# Editing a minibinder against a Pseudomonas type III secretion effector

The target was a type III secretion effector protein from Pseudomonas, or possibly one domain of it.

Target sequence: MAITLNVSYPPLSKQTDAYTIKNPQQVTNAFTITEASEAADTLKLGDQEKISQLKEFLKDYDMTSISTAELKKVGRRLFDDGMISERAFGMFISGDGASDANGRQTNTHVKFNGIALFNEQLEDTVAYFKTDPRISKRDGAMDHLQSMVEANQAINALAYFVKSTHSNLSVNERA

Its binding site took in several helices, a long glycine-rich loop, and a strand and loop near the N-terminus. The binder was a 70-residue miniprotein with an opening strand followed by four helices.

Starting binder: QYRIFYNPEFALDYASSSSDFIESKLAYLGALDYAEETGKEDKYISIIEEAAKSGDPAAKEALKIYKERQ

This is the structural model for those sequences.
Amino acid sequence: MAITLNVSYPPLSKQTDAYTIKNPQQVTNAFTITEASEAADTLKLGDQEKISQLKEFLKDYDMTSISTAELKKVGRRLFDDGMISERAFGMFISGDGASDANGRQTNTHVKFNGIALFNEQLEDTVAYFKTDPRISKRDGAMDHLQSMVEANQAINALAYFVKSTHSNLSVNERA
Amino acid sequence: QYRIFYNPEFALDYASSSSDFIESKLAYLGALDYAEETGKEDKYISIIEEAAKSGDPAAKEALKIYKERQ
């Protein structure tokens, strides 16, 4: 056992600006996906039937205006179908992280920009790890970062397919 | 309002090393929520029960809250 002092992490309840921003117009970041093949690869989708089934499932969702309850449902479907890892599923379970003092998730129907939130949570965690190089060596620290990277990749792939589904539903478009 | 880590390995490490009772309790509960959603209750309940037996008051309280939900 190394000499381990009780390490004080930053408060888990601190919220970010992206968490408080409701219904932003658009979000782009390092994980933004603009190509169908990249989105399909990210979600391990090997055939058009599975892609079509996912698009149908996603037809009523918007990754830029989504609640914790919806993220849990989306994450469950993706995990059960093998489209995301168990560790990425944990980020979807967490949603925006809001809870009461007894750990019960709260405000589970409040909408937020899921893309912005997932990216900000990752950036905040990276910044936290930079404050003390010993943090990245603790049990589960790098797995936690990997979870956040994978969740960011997944929500941006979902956003690609949601956008494609909405474009295909336009009745004013010439076929 | 409090955020809960749902990466269980990191949550357990945070909970066992934190001097803040509320943050430690919430981290244990986050690991239990993950366990429930992923079908890994036996693993994570056992780890947290061991912490509680070793005198960790946040682990005791997290288990109490978890069991009351059942």
């Amino acid at each position: 056992m190394a000499i381990t002092l009780n390490v004080s992490y930053p408060p888990l309840s601190k919220q970010t600006d992206a968490y408080t921003i409701k219904n932003p117009q658009q979000v782009t970041n390092a994980f933004t996906i603009t190509e169908a093949s990249e989105a399909a690869d990210t979600l391990k989708l090997g055939d058009q039937e599975k892609i079509s089934q996912l698009k149908e499932f996603l037809k009523d969702y918007d990754m830029t205006s989504i609640s914790t309850a919806e993220l849990k449902k989306v994450g469950r479907r993706l995990f059960d179908d093998g489209m995301i890892s168990e560790r990425a599923f944990g980020m979807f379970i967490s949603g925006d992280g809001a809870s009461d003092a007894n750990g019960r998730q709260t405000n589970t129907h409040v909408k937020f920009n899921g893309i912005a939130l997932f990216n900000e949570q990752l950036e905040d965690t990276v910044a936290y790890f930079k404050t003390d190089p010993r943090i990245s060596k603790r049990d589960g620290a790098m797995d936690h970062l990997q979870s956040m990277v994978e969740a960011n990749q997944a929500i941006n792939a979902l956003a690609y397919f949601v956008k494609s589904t909405h474009s295909n539903l336009s009745v004013n478009e010439r076929a | 309002q409090y955020r809960i880590f749902y990466n269980p390995e990191f949550a357990l490490d945070y909970a066992s090393s934190s001097s803040d009772f509320i943050e430690s309790k919430l981290a244990y509960l986050g690991a239990l929520d993950y366990a429930e959603e992923t079908g890994k209750e036996d693993k994570y309940i056992s780890i947290i029960e061991e912490a509680a037996k070793s005198g960790d008051p946040a682990a005791k309280e997290a288990l109490k809250i978890y069991k009351e939900r059942q």

All structures and binding effects described here were inferred by computation, not observed. Each mutant was made from the best design so far, called the reference, and compared with it.

## Phenylalanine at 25 and leucine at 65

Given phenylalanine in place of Lys25 and leucine in place of Ile65, the binder was predicted to bind far worse. Lys25, in helix 2, had hydrogen-bonded to the backbone of target Ala101, while Ile65, in helix 4, had rested against target Asn102. The mutant could not be placed reliably. Phenylalanine cannot supply that hydrogen bond, but either edit could have been responsible.

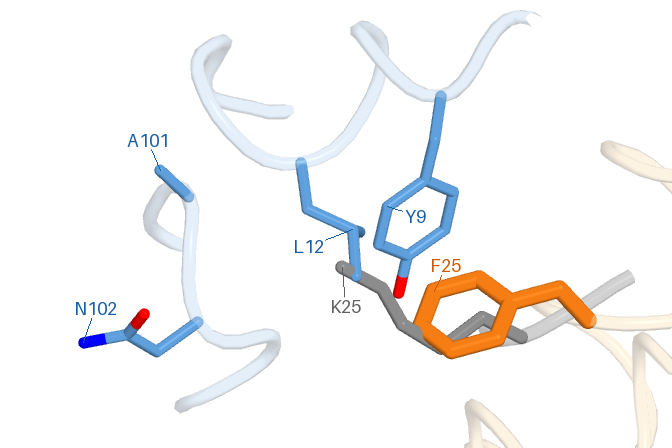
Phenylalanine in place of Lys25 near target Ala101 and Asn102, with the old side chain gray, the new one orange and target residues blue. Dashes in these pictures mark polar contacts in a single prediction; the description keeps to bonds found in a majority of the models.

## Asparagine at 13 and valine at 38

Predicted binding with asparagine in place of Asp13 and valine in place of Thr38 held steady. In helix 1, Asp13 had formed a salt bridge with target Arg138 and a hydrogen bond with target Tyr9. Asparagine hydrogen-bonded to the arginine instead, suggesting that the charge was dispensable. Valine, shaped much like threonine, kept the contacts from helix 2 to target Glu86 and Phe89. The reference was unchanged.

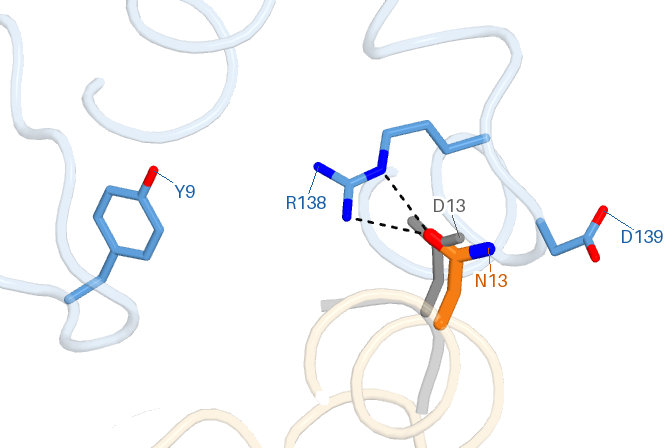
Asparagine in place of Asp13, with target Tyr9, Arg138 and Asp139.

## Proline at 2

With proline in place of Tyr2, the binder's computed affinity fell. This strand residue had paired backbone to backbone with target Ser99 and lain against target Asp100 and Ala101. Proline only grazed target Gly97, and the binder shifted. Proline lacks both a backbone NH and an aromatic face, so either loss may have mattered.

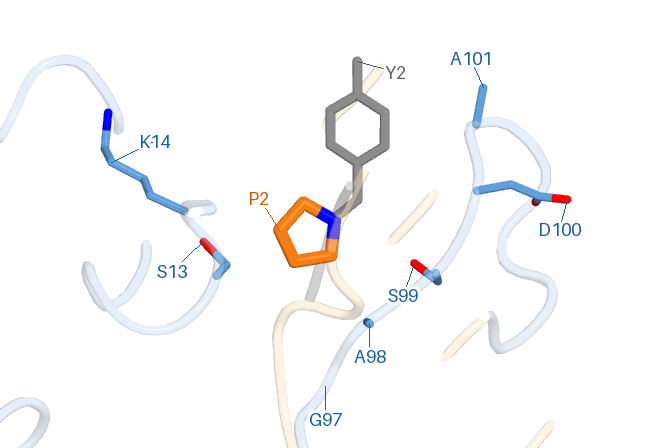
Proline in place of Tyr2, with target Gly97, Ser99, Asp100 and Ala101.

## Arginine at 7

When arginine was introduced in place of Asn7, binding was expected to weaken sharply. From the loop after the strand, Asn7 had hydrogen-bonded to target Asp143 and Ser147 and leaned on target His144. No dependable binding mode emerged for the mutant. Although the aspartate offered an opposite charge, arginine was probably too long for a spot that suited a short polar group.

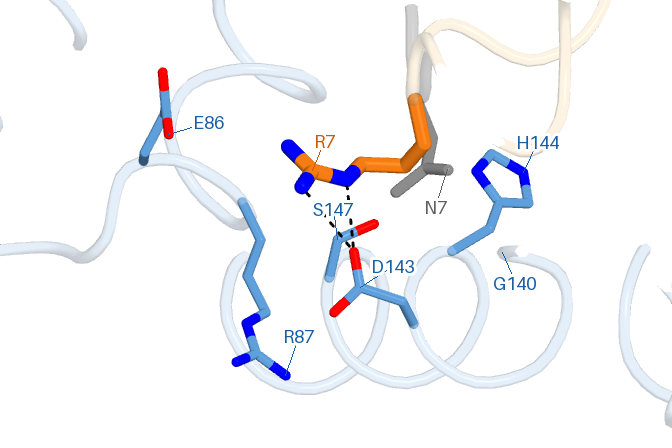
Arginine in place of Asn7, with target Asp143, His144 and Ser147.

## Alanine at 10

The model suggested that alanine in place of Phe10 severely hindered recognition of the target. The ring had reached from helix 1 into a pocket lined by target Tyr9, Phe129, Gly140, Ala141 and His144. With only a methyl group there, the binder's position became uncertain, presumably because it had lost a hydrophobic anchor.

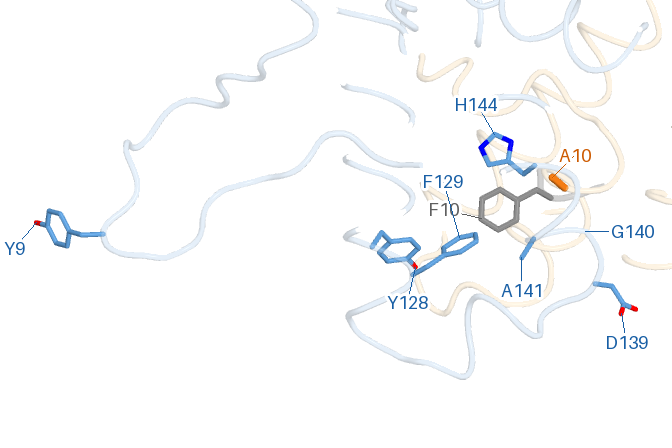
Alanine in place of Phe10, with target Tyr9, Phe129, Gly140, Ala141 and His144.

## Histidine at 13 and tyrosine at 18

A binder given histidine in place of Asp13 and tyrosine in place of Ser18 was predicted to bind much more poorly. Asp13 had paired with target Arg138, whereas Ser18, in a loop, had merely brushed target Asn6. No trustworthy complex was obtained. Since asparagine had been tolerated at 13, added bulk at either position seemed a likelier cause than lost charge.

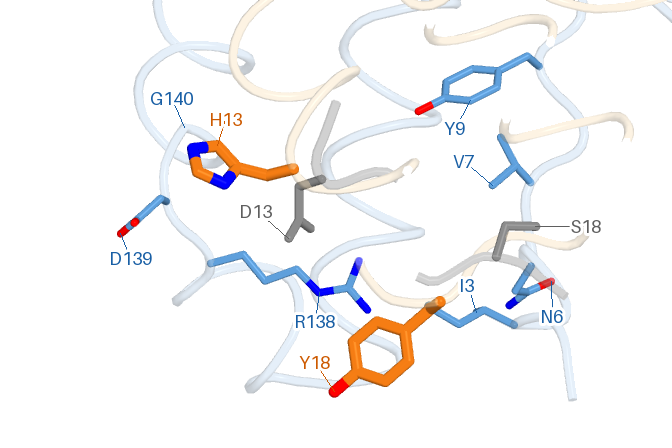
Histidine in place of Asp13 and tyrosine in place of Ser18, with target Asn6, Tyr9 and Arg138.

## Tryptophan at 26

Modelled binding with tryptophan in place of Leu26 worsened greatly. Leu26, in helix 2, had only skimmed the target loop from Ser99 to Gly103, and the mutant found no reliable placement. Such light contacts hardly explained the loss, though the large indole may have crowded that loop or the binder's own core.

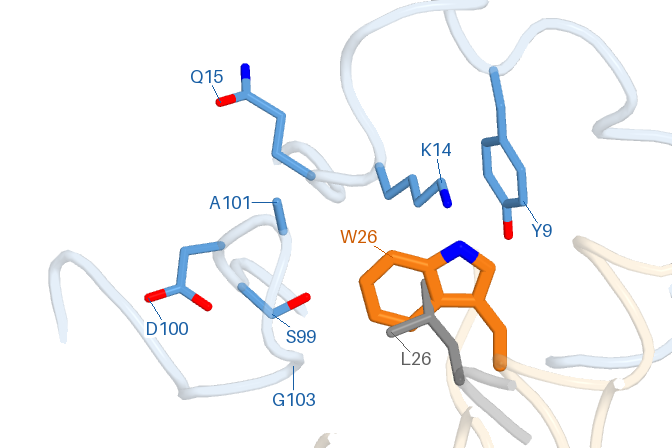
Tryptophan in place of Leu26, with target Ser99, Asp100, Ala101 and Gly103.

## Proline at 23 and alanine at 65

With proline in place of Glu23 and alanine in place of Ile65, predicted affinity fell steeply. Glu23, in helix 2, had touched target Leu12 and hydrogen-bonded to its backbone. Proline made no lasting contact, while alanine still reached target Asn102. The binder shifted, and its Tyr2 lost the backbone pairing with target Ser99. Proline may have distorted the helix, but the edits were not separated.

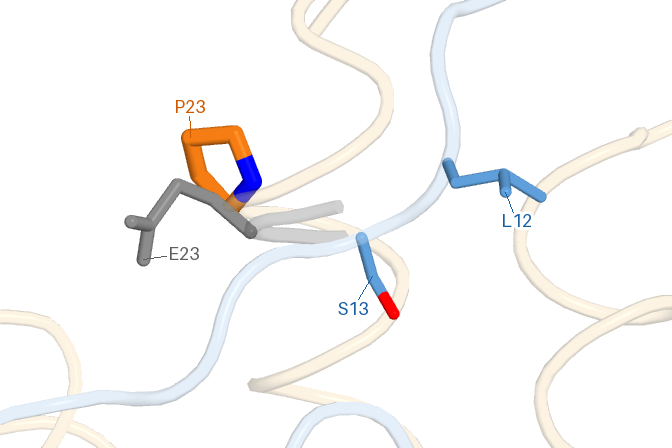
Proline in place of Glu23, with target Leu12 and Ser13.

## Lysine at 9 and asparagine at 33

When lysine was introduced in place of Glu9 and asparagine in place of Asp33, binding was expected to improve. Glu9, in helix 1, had made only faint contact with target Asp139 and Gly140, whereas lysine settled against target Gly140 and Asp143. A positive side chain plausibly suited this acidic patch better, although no salt bridge appeared.

In helix 2, Asp33 had scarcely reached target Gly103. Asparagine, whose amide can donate as well as accept, hydrogen-bonded to that residue's backbone. Neither edit could be credited alone, and both were carried forward in the new reference.

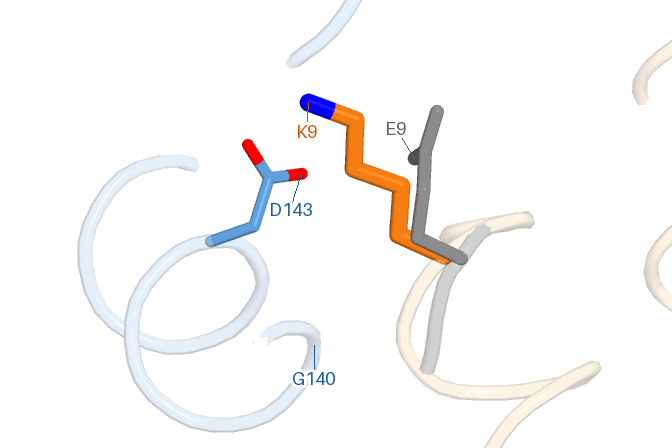
Lysine in place of Glu9, with target Gly140 and Asp143.

## Tyrosine at 10

The model suggested that tyrosine in place of Phe10 made little difference to recognition. The new ring kept the contacts with target Phe129, Gly140, Ala141 and His144, and touched target Tyr9 and Pro10 rather than Ile135. The pocket apparently accepted a hydroxyl without rewarding it, and the reference kept phenylalanine.

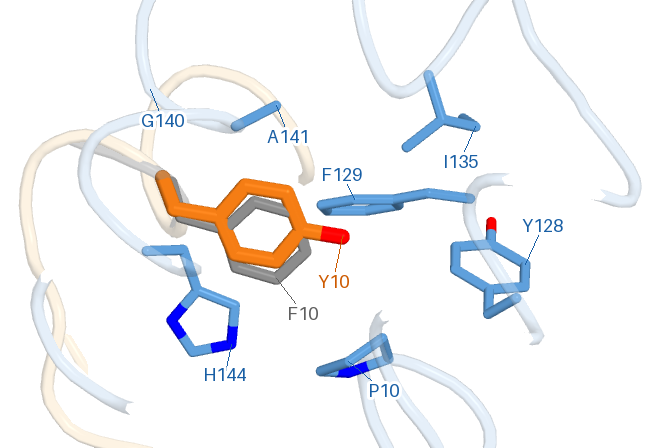
Tyrosine in place of Phe10, with target Pro10, Phe129, Ile135 and His144.

## Serine at 10 and glutamate at 29

Given serine in place of Phe10 and glutamate in place of Leu29, the binder was predicted to bind far worse. Serine met only target Asp143 and His144, giving up the ring's contact with target Phe129. In helix 2, glutamate lost leucine's packing against target Asn102. The binder moved, and its Tyr2 came unpaired from target Ser99. The earlier alanine mutant suggested that losing the ring could suffice, leaving glutamate's share unknown.

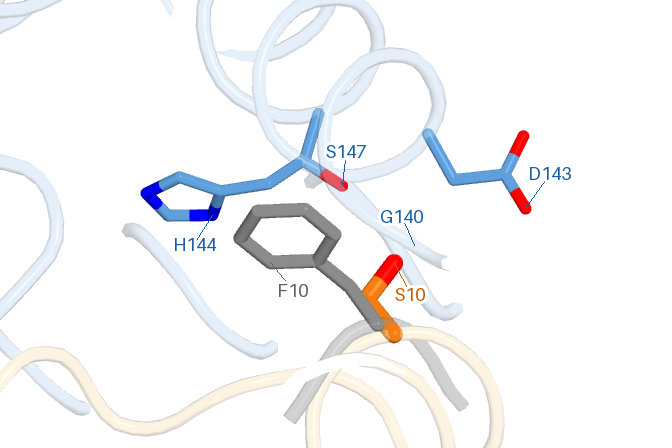
Serine in place of Phe10, with target Gly140, Asp143, His144 and Ser147, and the old binder superimposed on the new pose.

## Alanine at 14

Computed binding with alanine in place of Tyr14 held about level. In the reference, this helix 1 tyrosine had lain against target Ile135, while alanine just brushed target Arg138. Binder Asn7 gained a hydrogen bond to target Ser147, which may have compensated. Unlike the ring at 10, this one seemed expendable, though the edit was not kept.

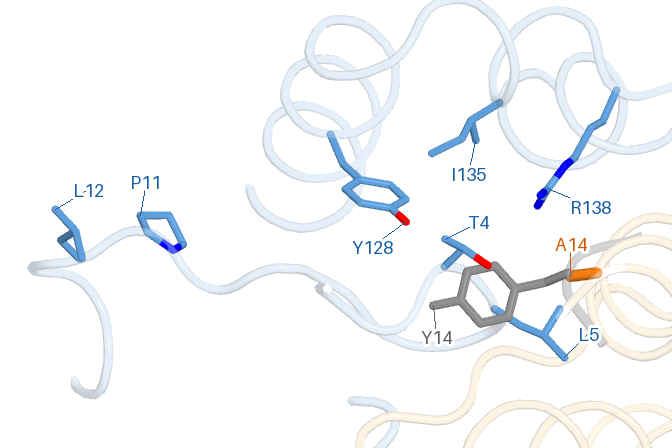
Alanine in place of Tyr14, with target Ile135 and Arg138.

## Leucine at 5

With leucine in place of Phe5, predicted affinity rose. Phenylalanine had packed against target Leu12 alone. Leucine kept that contact, reached target Pro10 and Gln121, and paired backbone to backbone with target Tyr9. The smaller hydrophobic side chain probably let the binder's strand lie closer to the target's N-terminal strand. This mutant became the reference.

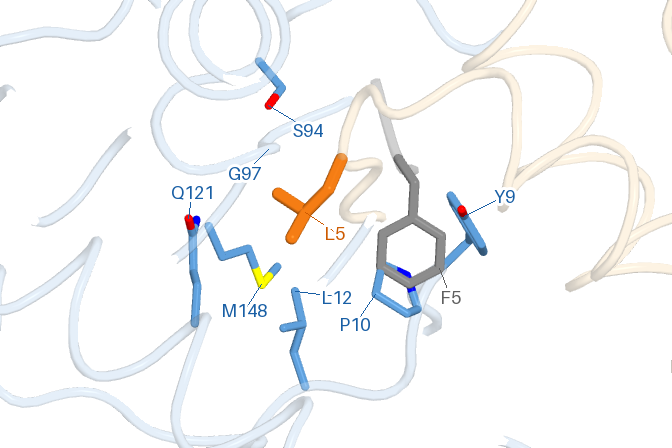
Leucine in place of Phe5, with target Tyr9, Pro10, Leu12 and Gln121.

## Isoleucine at 23

When isoleucine was introduced in place of Glu23, binding was expected to weaken. By now Glu23 only grazed target Val7, Ser8 and Tyr9, and isoleucine found no consistent partner. Elsewhere, binder Arg69 lost its hydrogen bond to the backbone of target Asn102. The local contacts explained little, although isoleucine, like proline, suits an exposed helical position less well than glutamate does.

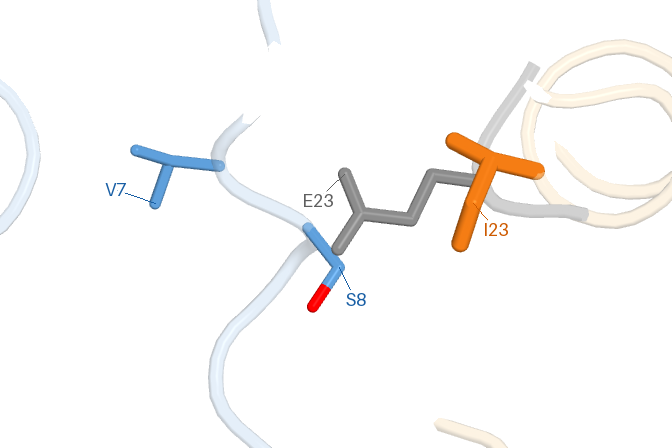
Isoleucine in place of Glu23, with target Val7 and Ser8.

## Arginine at 6

The model suggested that arginine in place of Tyr6 hindered recognition. This loop tyrosine had covered target Gly90, Ile93 and Ser94. Arginine kept the backbone hydrogen bond to Ser94 and added bonds to target Ser99 and the Gly103 backbone, but left Gly90 and Ile93. Binder Asn33 also lost its bond to target Gly103. The new polar contacts apparently could not replace a flat ring lying on the target's helix.

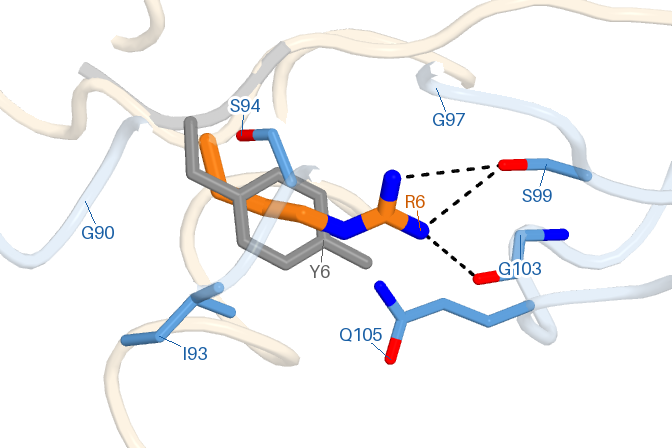
Arginine in place of Tyr6, with target Gly90, Ile93, Ser94, Ser99 and Gly103.

## Proline at 9

Given proline in place of Lys9, the binder was predicted to bind worse. Lysine had rested on target Asp143, which proline hardly reached, and binder Asp13 now lay near the like charge of target Asp139. This fitted a preference for positive charge here, though proline could also have disturbed helix 1.

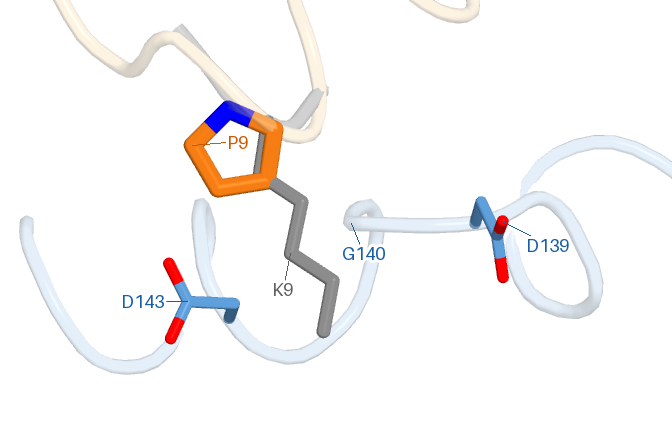
Proline in place of Lys9, with target Asp139, Gly140 and Asp143.

## Glutamate at 1 and methionine at 34

Predicted binding with glutamate in place of Gln1 and methionine in place of Tyr34 stayed about the same. Position 1 kept its backbone pairing with target Val7, which needs no particular side chain, and added contact with target Thr4. In helix 2, methionine gave up tyrosine's hydrogen bond to target Glu86 but still packed against Glu86 and Gly90 and also reached target Ile93. Packing may therefore have mattered more than the hydroxyl. Neither edit was kept.

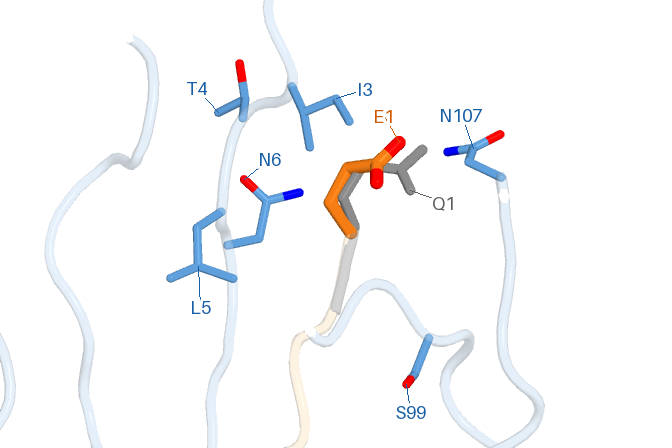
Glutamate in place of Gln1, with target Thr4, Leu5 and Asn6.

## The resulting design and the target's preferences

The best design carried leucine in place of Phe5, lysine in place of Glu9 and asparagine in place of Asp33. It was predicted to bind far better than the start, with a confidently modelled interface.

Final binder: QYRILYNPKFALDYASSSSDFIESKLAYLGALNYAEETGKEDKYISIIEEAAKSGDPAAKEALKIYKERQ

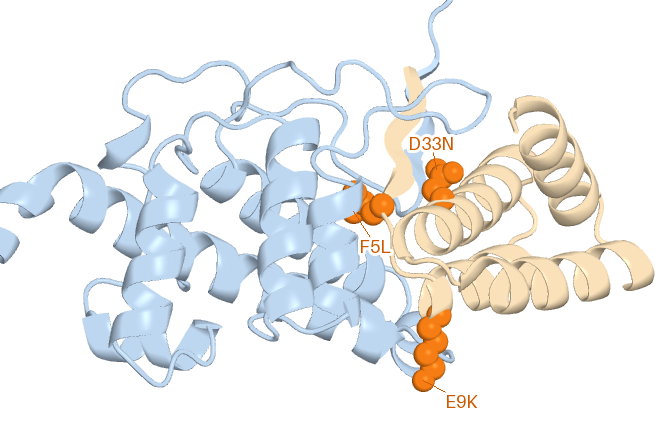
The whole final complex, with the target pale blue, the binder pale orange and the side chains that differ from the start as orange spheres.

The predictions favored a binder strand, positions 1 to 5, that paired with the target backbone on both sides: Val7 and Tyr9 on one, Gly97 and Ser99 on the other. Leucine suited binder position 5 better than phenylalanine. Beyond the strand, they favored tyrosine at 6 against target Gly90 and Ile93, a short polar side chain at 7 beside target Asp143, and an aromatic ring at 10 in the pocket by target Phe129 and His144. Lysine at 9 near target Asp143 and asparagine at 33 near target Gly103 were favored as a pair.

Binder positions 1, 13, 14, 34 and 38 tolerated certain replacements without predicted gain. The predictions argued against proline at 2 or 9, arginine at 6 or 7, a small side chain at 10, isoleucine at 23 and tryptophan at 26. Above all, they favored keeping the strand paired and the aromatic pocket filled.